User: The target is a putative iron-sulfur cluster assembly protein from Mucoromycota.

Target sequence: MSEGVNKEIPKVIRRYATTVIKNPQKDEEGNNMCIEITNRAVTQLKYISGQEKNFNNALRVAVDSGGCHGFQYFYDLIDSNSIKEDDVVFENDGVKVVIDEISLGLIKGSKIDYTEELIGSQFQVSENPQAASGCGCGISFEIKV

Starting minibinder: SVLEKYAPYMKNAPPLARNIYRILRRKLNRLREKDEEGYRRQEKKAAAIMSYFVEKMKAALSQ

Predicted starting complex, target first:
């Protein structure tokens, strides 16, 4: 019997940190405004690149006013060539997440994740410190005042 | 600019609102100098965002 079959077990932990590679930004208190790209998001973005045979992809995450709670999250797979000069770019293990300065201020401290549920699969912003509790749909949020 | 009318609200605003106001002002100032069309688009977005913050701050005080 092979003793190595259990390498697929859930103790596999990715150790790569999310780093800012373009236009780092600080908040009013001087702290870096950061997000975390989760391993699930990394895996999905690599999967998409492989399926499309396009390794120049990046995930744009944006926040705009609207929706039933005041702000909505938007997700768009973009070509890296369309990254703007003032975009903030985060990287984890070769994948990129692109966020404008305004949106970053609204989601700093969040995780950029990918979930697979029985009713659907999606990228999402989770654990957003700026969001009030109770905004659970993953599409919109209300800010803490 | 369109954001000057929100300045009085920022004196007593929570840190999030103040940080967003600062970011918006900086971005609009850069765009005014370099990208007039972009400035007009972002001006509308900035006003909507700040109106939302002011509405939330007023609601928290009254109820």
């Amino acid at each position: 019997m092979s003793e190595g079959v259990n390498k697929e077990i859930p103790k596999v932990i990715r150790r790569y940190a999310t780093t800012v590679i373009k236009n780092p930004q600080k908040d009013e208190e001087g702290n870096n405004m950061c997000i975390e790209i989760t391993n699930r998001a990394v895996t999905q973005l690599k999967y998409i690149s492989g399926q499309e045979k396009n390794f120049n992809n990046a995930l744009r995450v944006a926040v705009d006013s609207g929706g039933c709670h005041g702000f909505q999250y938007f997700y768009d797979l973009i070509d890296s060539n369309s990254i703007k000069e003032d975009d903030v770019v985060f990287e984890n293990d070769g994948v990129k997440v692109v966020i404008d300065e305004i949106s970053l201020g609204l989601i700093k401290g969040s995780k950029i994740d990918y979930t697979e549920e029985l009713i659907g699969s999606q990228f999402q912003v989770s654990e957003n410190p700026q969001a009030a509790s109770g905004c659970g749909c993953g599409i919109s949020f209300e800010i803490k005042v | 600019s369109v954001l000057e009318k929100y300045a009085p609200y920022m004196k007593n605003a929570p840190p999030l609102a103040r940080n967003i106001y600062r970011i918006l002002r900086r971005k609009l100032n850069r765009l005014r100098e370099k990208d007039e069309e972009g400035y007009r688009r972002q001006e509308k977005k900035a006003a909507a965002i700040m109106s939302y913050f002011v509405e939330k701050m007023k609601a928290a005080l009254s109820q």

All structures and binding effects here are computed, not measured. The first round is Y52F, in the binder's third helix. What does it do?

Model: Y52 rests against target G70, F71 and I143 and hydrogen-bonds to the backbone of H69 and I143. The mutation comes out behind in the prediction. Phenylalanine keeps the packing but loses both hydrogen bonds, which probably explains the drop.

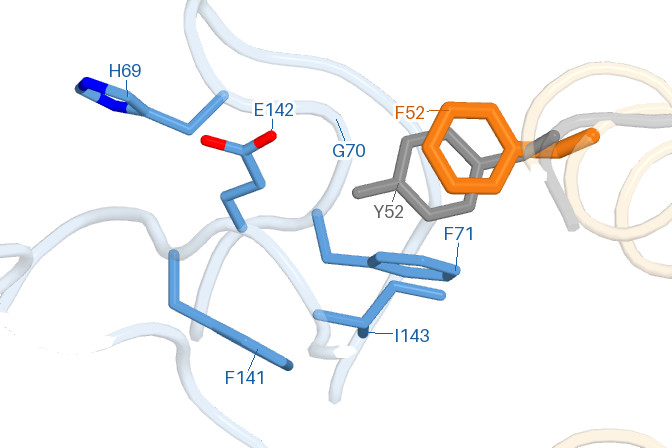
Y52F near target H69, F71 and I143, with the old side chain gray, the new one orange and target residues blue. Throughout, dashed lines are the polar contacts of just the one model drawn; the text counts only contacts that most of the models share.

User: What about R18N, in the second helix?

Model: R18 lies against target E28 and forms a salt bridge with it. Asparagine scores below the template, the best design so far. The binder has no reliable placement, but a short, neutral side chain presumably cannot replace that charge pair.

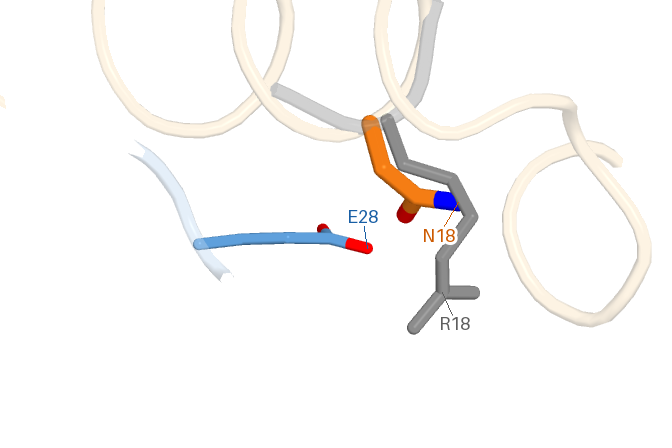
R18N beside target E28.

User: And I23L, further along that helix?

Model: I23 contacts target E101 and I102. The leucine variant is predicted to bind more tightly and becomes the template. L23 only grazes target M33, E101, I102 and G105, so the contacts don't explain the gain, though leucine generally suits a helix better than isoleucine.

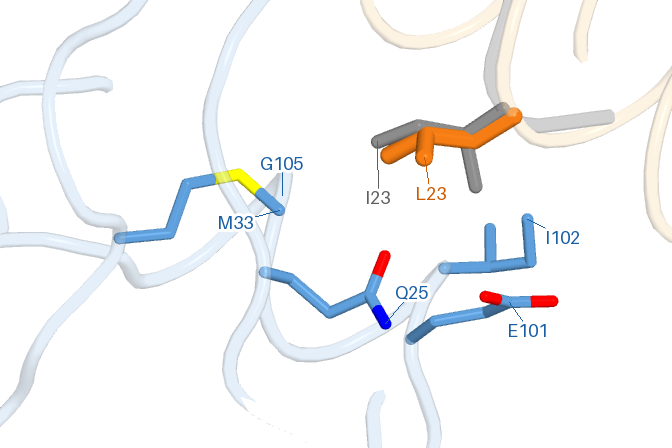
I23L among target M33, E101, I102 and G105.

User: How does I20D fare?

Model: I20 sits against G105 and L106 in a target helix. Aspartate is predicted to be severely damaging, and the binder's position becomes uncertain. Burying a charge against this nonpolar patch is probably costly.

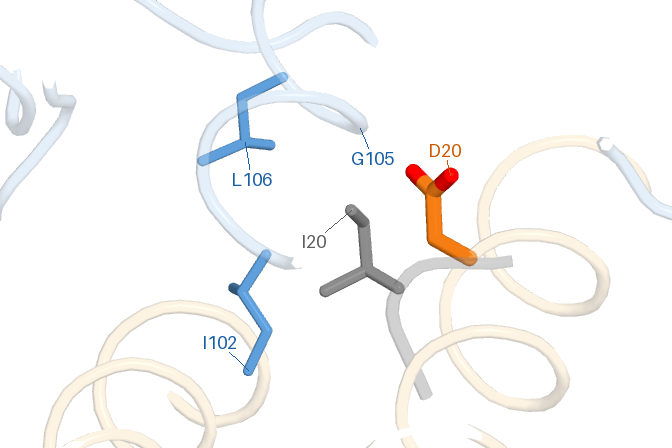
I20D near target G105 and L106.

User: Next is N19Y.

Model: N19 touches target D27 and makes hydrogen bonds with E28, involving the backbone. Tyrosine falls far behind in the prediction. It keeps a backbone bond to E28 and reaches target M33 and G105, but binder R18 loses its E28 salt bridge to R22, which lets go of target K26. The ring seems to disturb the polar network along this loop.

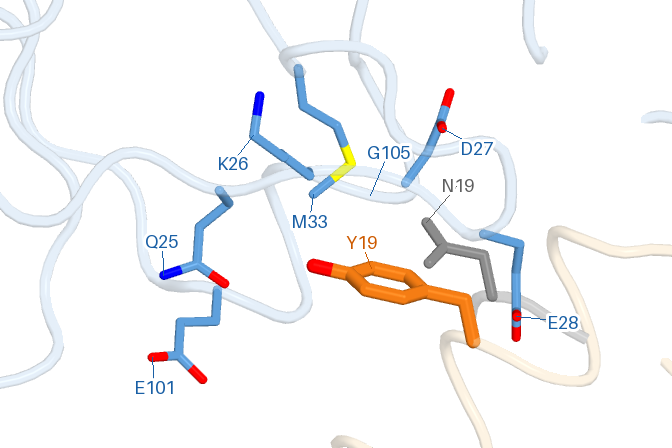
N19Y with target D27, E28, M33 and G105.

User: What happens with L23F?

Model: L23 lightly touches target M33, E101, I102 and G105. With phenylalanine, predicted binding is much weaker and no dependable pose emerges. The space may be too tight for a ring.

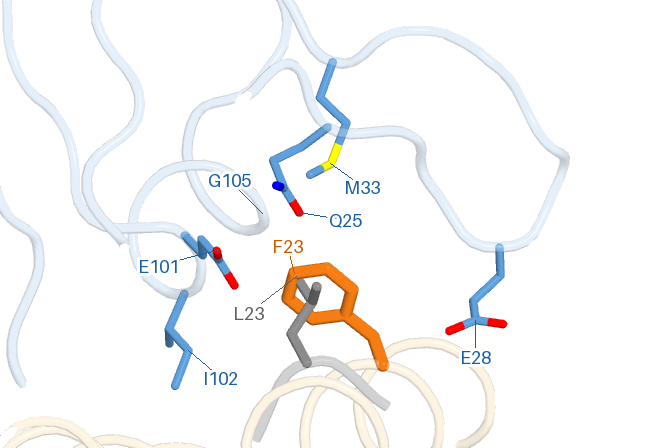
L23F among target M33, E101, I102 and G105.

User: And F53I, in the third helix?

Model: F53 nestles against target L106 and I143. Isoleucine scores far below the template. The model cannot place the binder with confidence; a smaller, branched side chain probably fails to span those two hydrophobic residues.

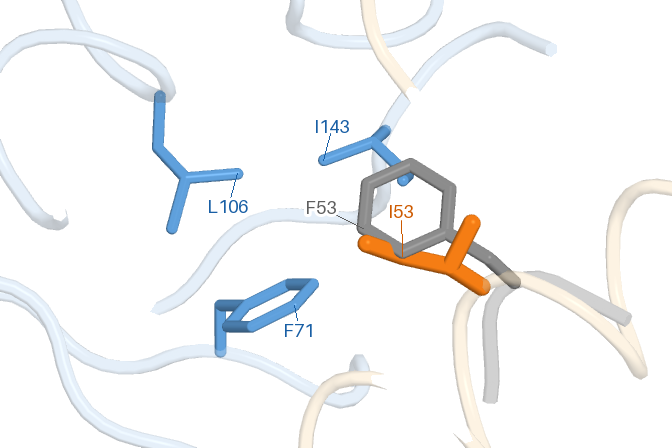
F53I near target L106 and I143.

User: What does K27L do?

Model: K27, in the second helix, forms a salt bridge with target D86. The mutation is predicted to be highly damaging. Leucine just brushes target D86 and I102, and binder R30 also loses its bridge to D86. That acid appears to need a positive partner.

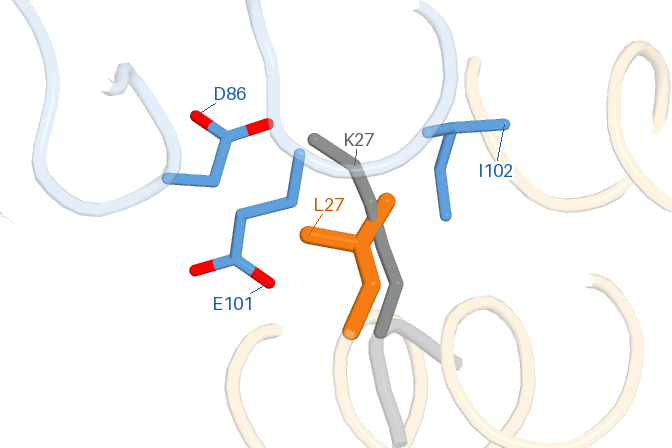
K27L with target D86 and I102.

User: How about L24F?

Model: L24, also in the second helix, leans on target I102. Phenylalanine comes out ahead in the prediction and joins L23 in the template. It touches the same residue, perhaps covering it more fully. Elsewhere, binder K45 switches its salt bridge from target D64 to D100, and Y52 loses its hydrogen bond to target I143, so the source of the gain is unclear.

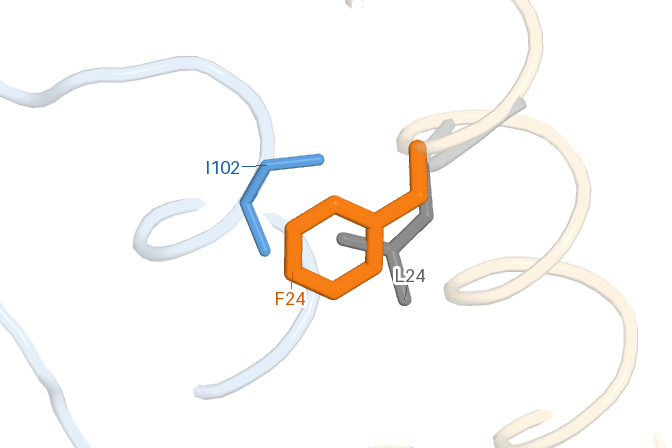
L24F beside target I102.

User: And K27N?

Model: K27 still pairs with target D86. The asparagine variant is predicted to bind far more weakly, with no trustworthy pose. Polarity without the charge and reach of lysine seems insufficient.

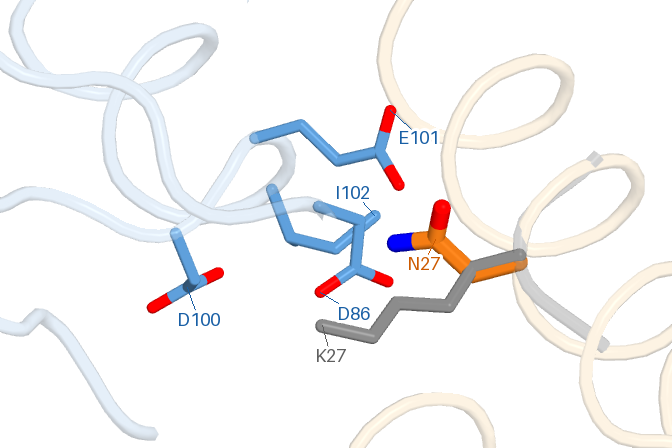
K27N near target D86 and E101, with the variant laid onto the earlier design's pose.

User: What about K45Y, in the third helix?

Model: K45 hydrogen-bonds to the backbone of target V63 and forms a salt bridge with D100. Tyrosine lands well below the template in the prediction. The binder docks differently, with Y45 against target G70, suggesting that the original site accommodates a ring poorly.

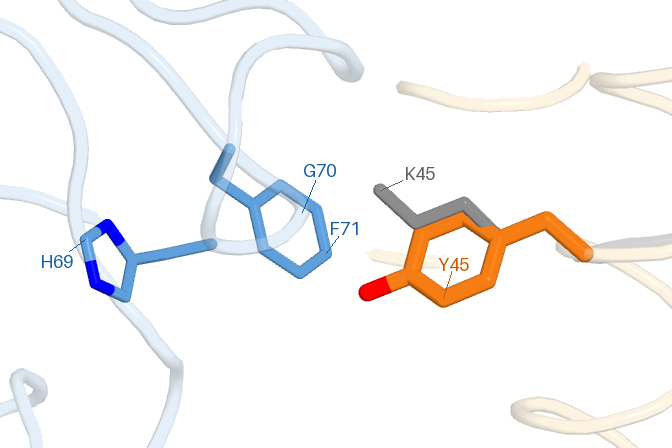
K45Y near target H69, G70 and F71, with the old binder laid onto the new pose.

User: Next is L23Y.

Model: In the current template, L23 contacts target M33 and I102. Tyrosine is predicted to be very damaging. It touches target E28, M33 and G105 and makes hydrogen bonds with E28 and E101, but the binder shifts, and its R18 and N19 lose contacts with the target's D27–E28 loop. As with phenylalanine, bulk is the likely problem.

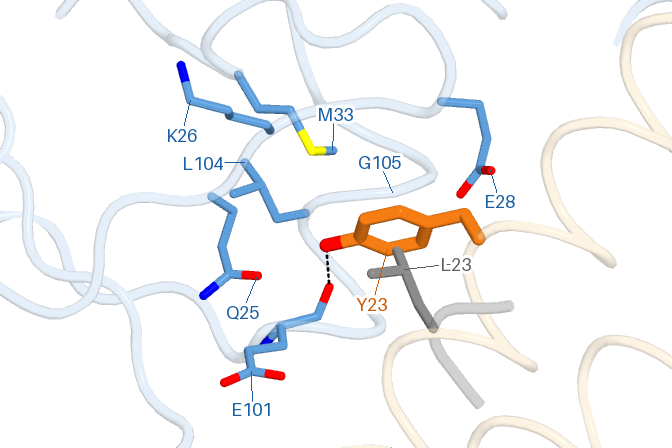
L23Y with target E28, M33, E101 and G105.

User: How does K45N compare?

Model: K45 holds the target's V63 backbone and D100. Asparagine is predicted to be tolerated, scoring about level with the template, which stays. N45 makes no lasting target contact, so the lysine's bonds apparently add little overall, and tyrosine's penalty probably reflects more than their loss.

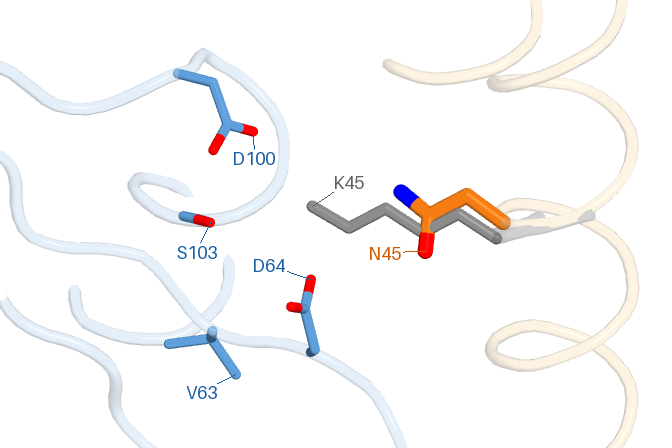
K45N near target V63, D64 and D100.

User: And Q42M, a turn earlier in that helix?

Model: Q42 only skims target I102. Methionine leaves predicted binding essentially unchanged and is not kept. It finds no stable contact, and although a few others rearrange, this position seems peripheral.

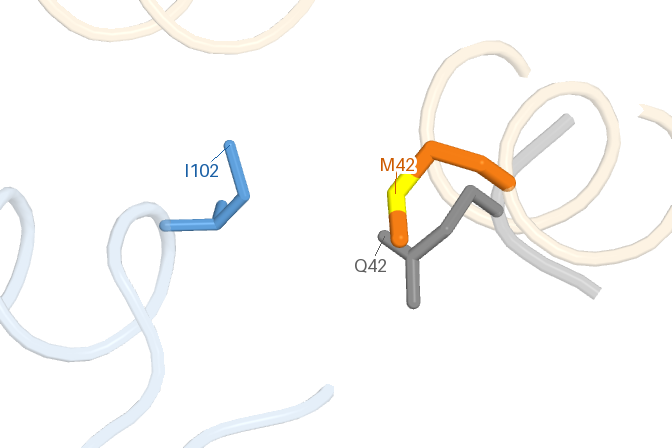
Q42M near target I102.

User: What happens with K27Y?

Model: K27 supplies a salt bridge to target D86. Tyrosine comes out far behind in the prediction. It hydrogen-bonds to D86 and lies against target E101 and I102, while binder R18 and N19 lose contacts with the target's D27–E28 loop. All three replacements remove the positive charge, the likeliest shared cause.

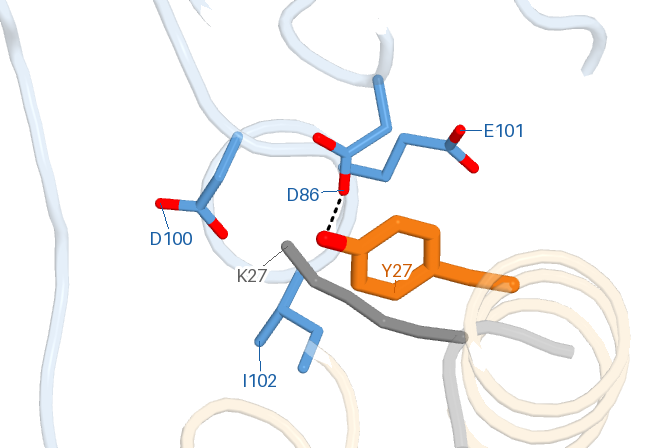
K27Y with target D86, E101 and I102.

User: What about K45R?

Model: K45 again starts with its bonds to the target's V63 backbone and D100. Arginine is predicted to be advantageous and enters the template. It keeps both, adds a salt bridge to target D64 and a hydrogen bond to S103, and rests against I102. Its broad guanidinium group can engage both acids at once, which probably makes a dispensable position useful.

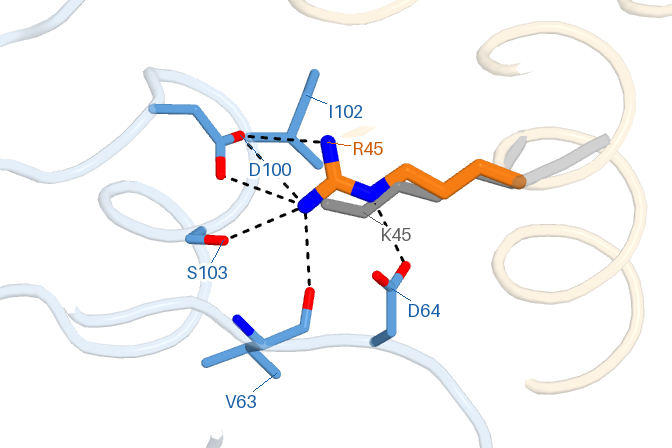
R45 from the K45R mutation, with target V63, D64, D100, I102 and S103.

User: And K56R, also in the third helix?

Model: K56 touches target E142 and V145 and forms a salt bridge with E142. Arginine scores about the same, so lysine stays. R56 keeps those contacts and adds a hydrogen bond to the backbone of target I143, without evident benefit. Either positive side chain seems adequate.

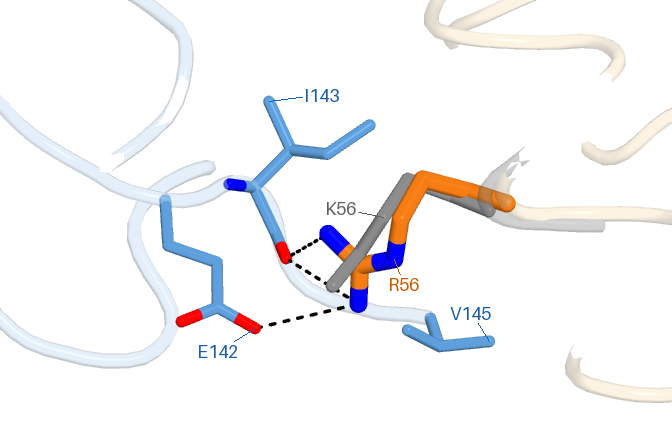
K56R with target E142, I143 and V145.

User: Which design is best overall, and what does this target want?

Model: The best design carries I23L, L24F and K45R. It scores far above the start, with a confidently predicted interface.

Final sequence: SVLEKYAPYMKNAPPLARNIYRLFRRKLNRLREKDEEGYRRQEKRAAAIMSYFVEKMKAALSQ

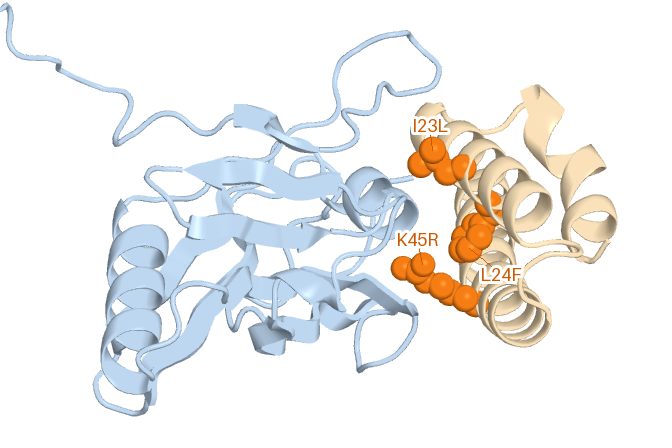
The final complex, with the target pale blue, the binder pale orange and the side chains that differ from the start as orange spheres.

The predictions favor a hydrophobic center on the binder's second and third helices: I20 against target G105 and L106, leucine at 23 by target M33, phenylalanine at 24 on target I102, and F53 across target L106 and I143. Against target G70 and F71, tyrosine at 52 is preferred to phenylalanine, although its hydrogen bonds are absent from the final model.

Around that center, they favor positive side chains facing the target's acids: R18 for E28, K27 for D86, arginine at 45 for D64 and D100, and lysine or arginine at 56 for E142. The compact, polar N19 suits the target's D27–E28 loop.

The changes to avoid, according to the predictions, are aromatic rings at binder positions 19, 23 and 45, an acid at 20, a smaller branched residue at 53, and loss of the positive charge at 18 or, especially, 27.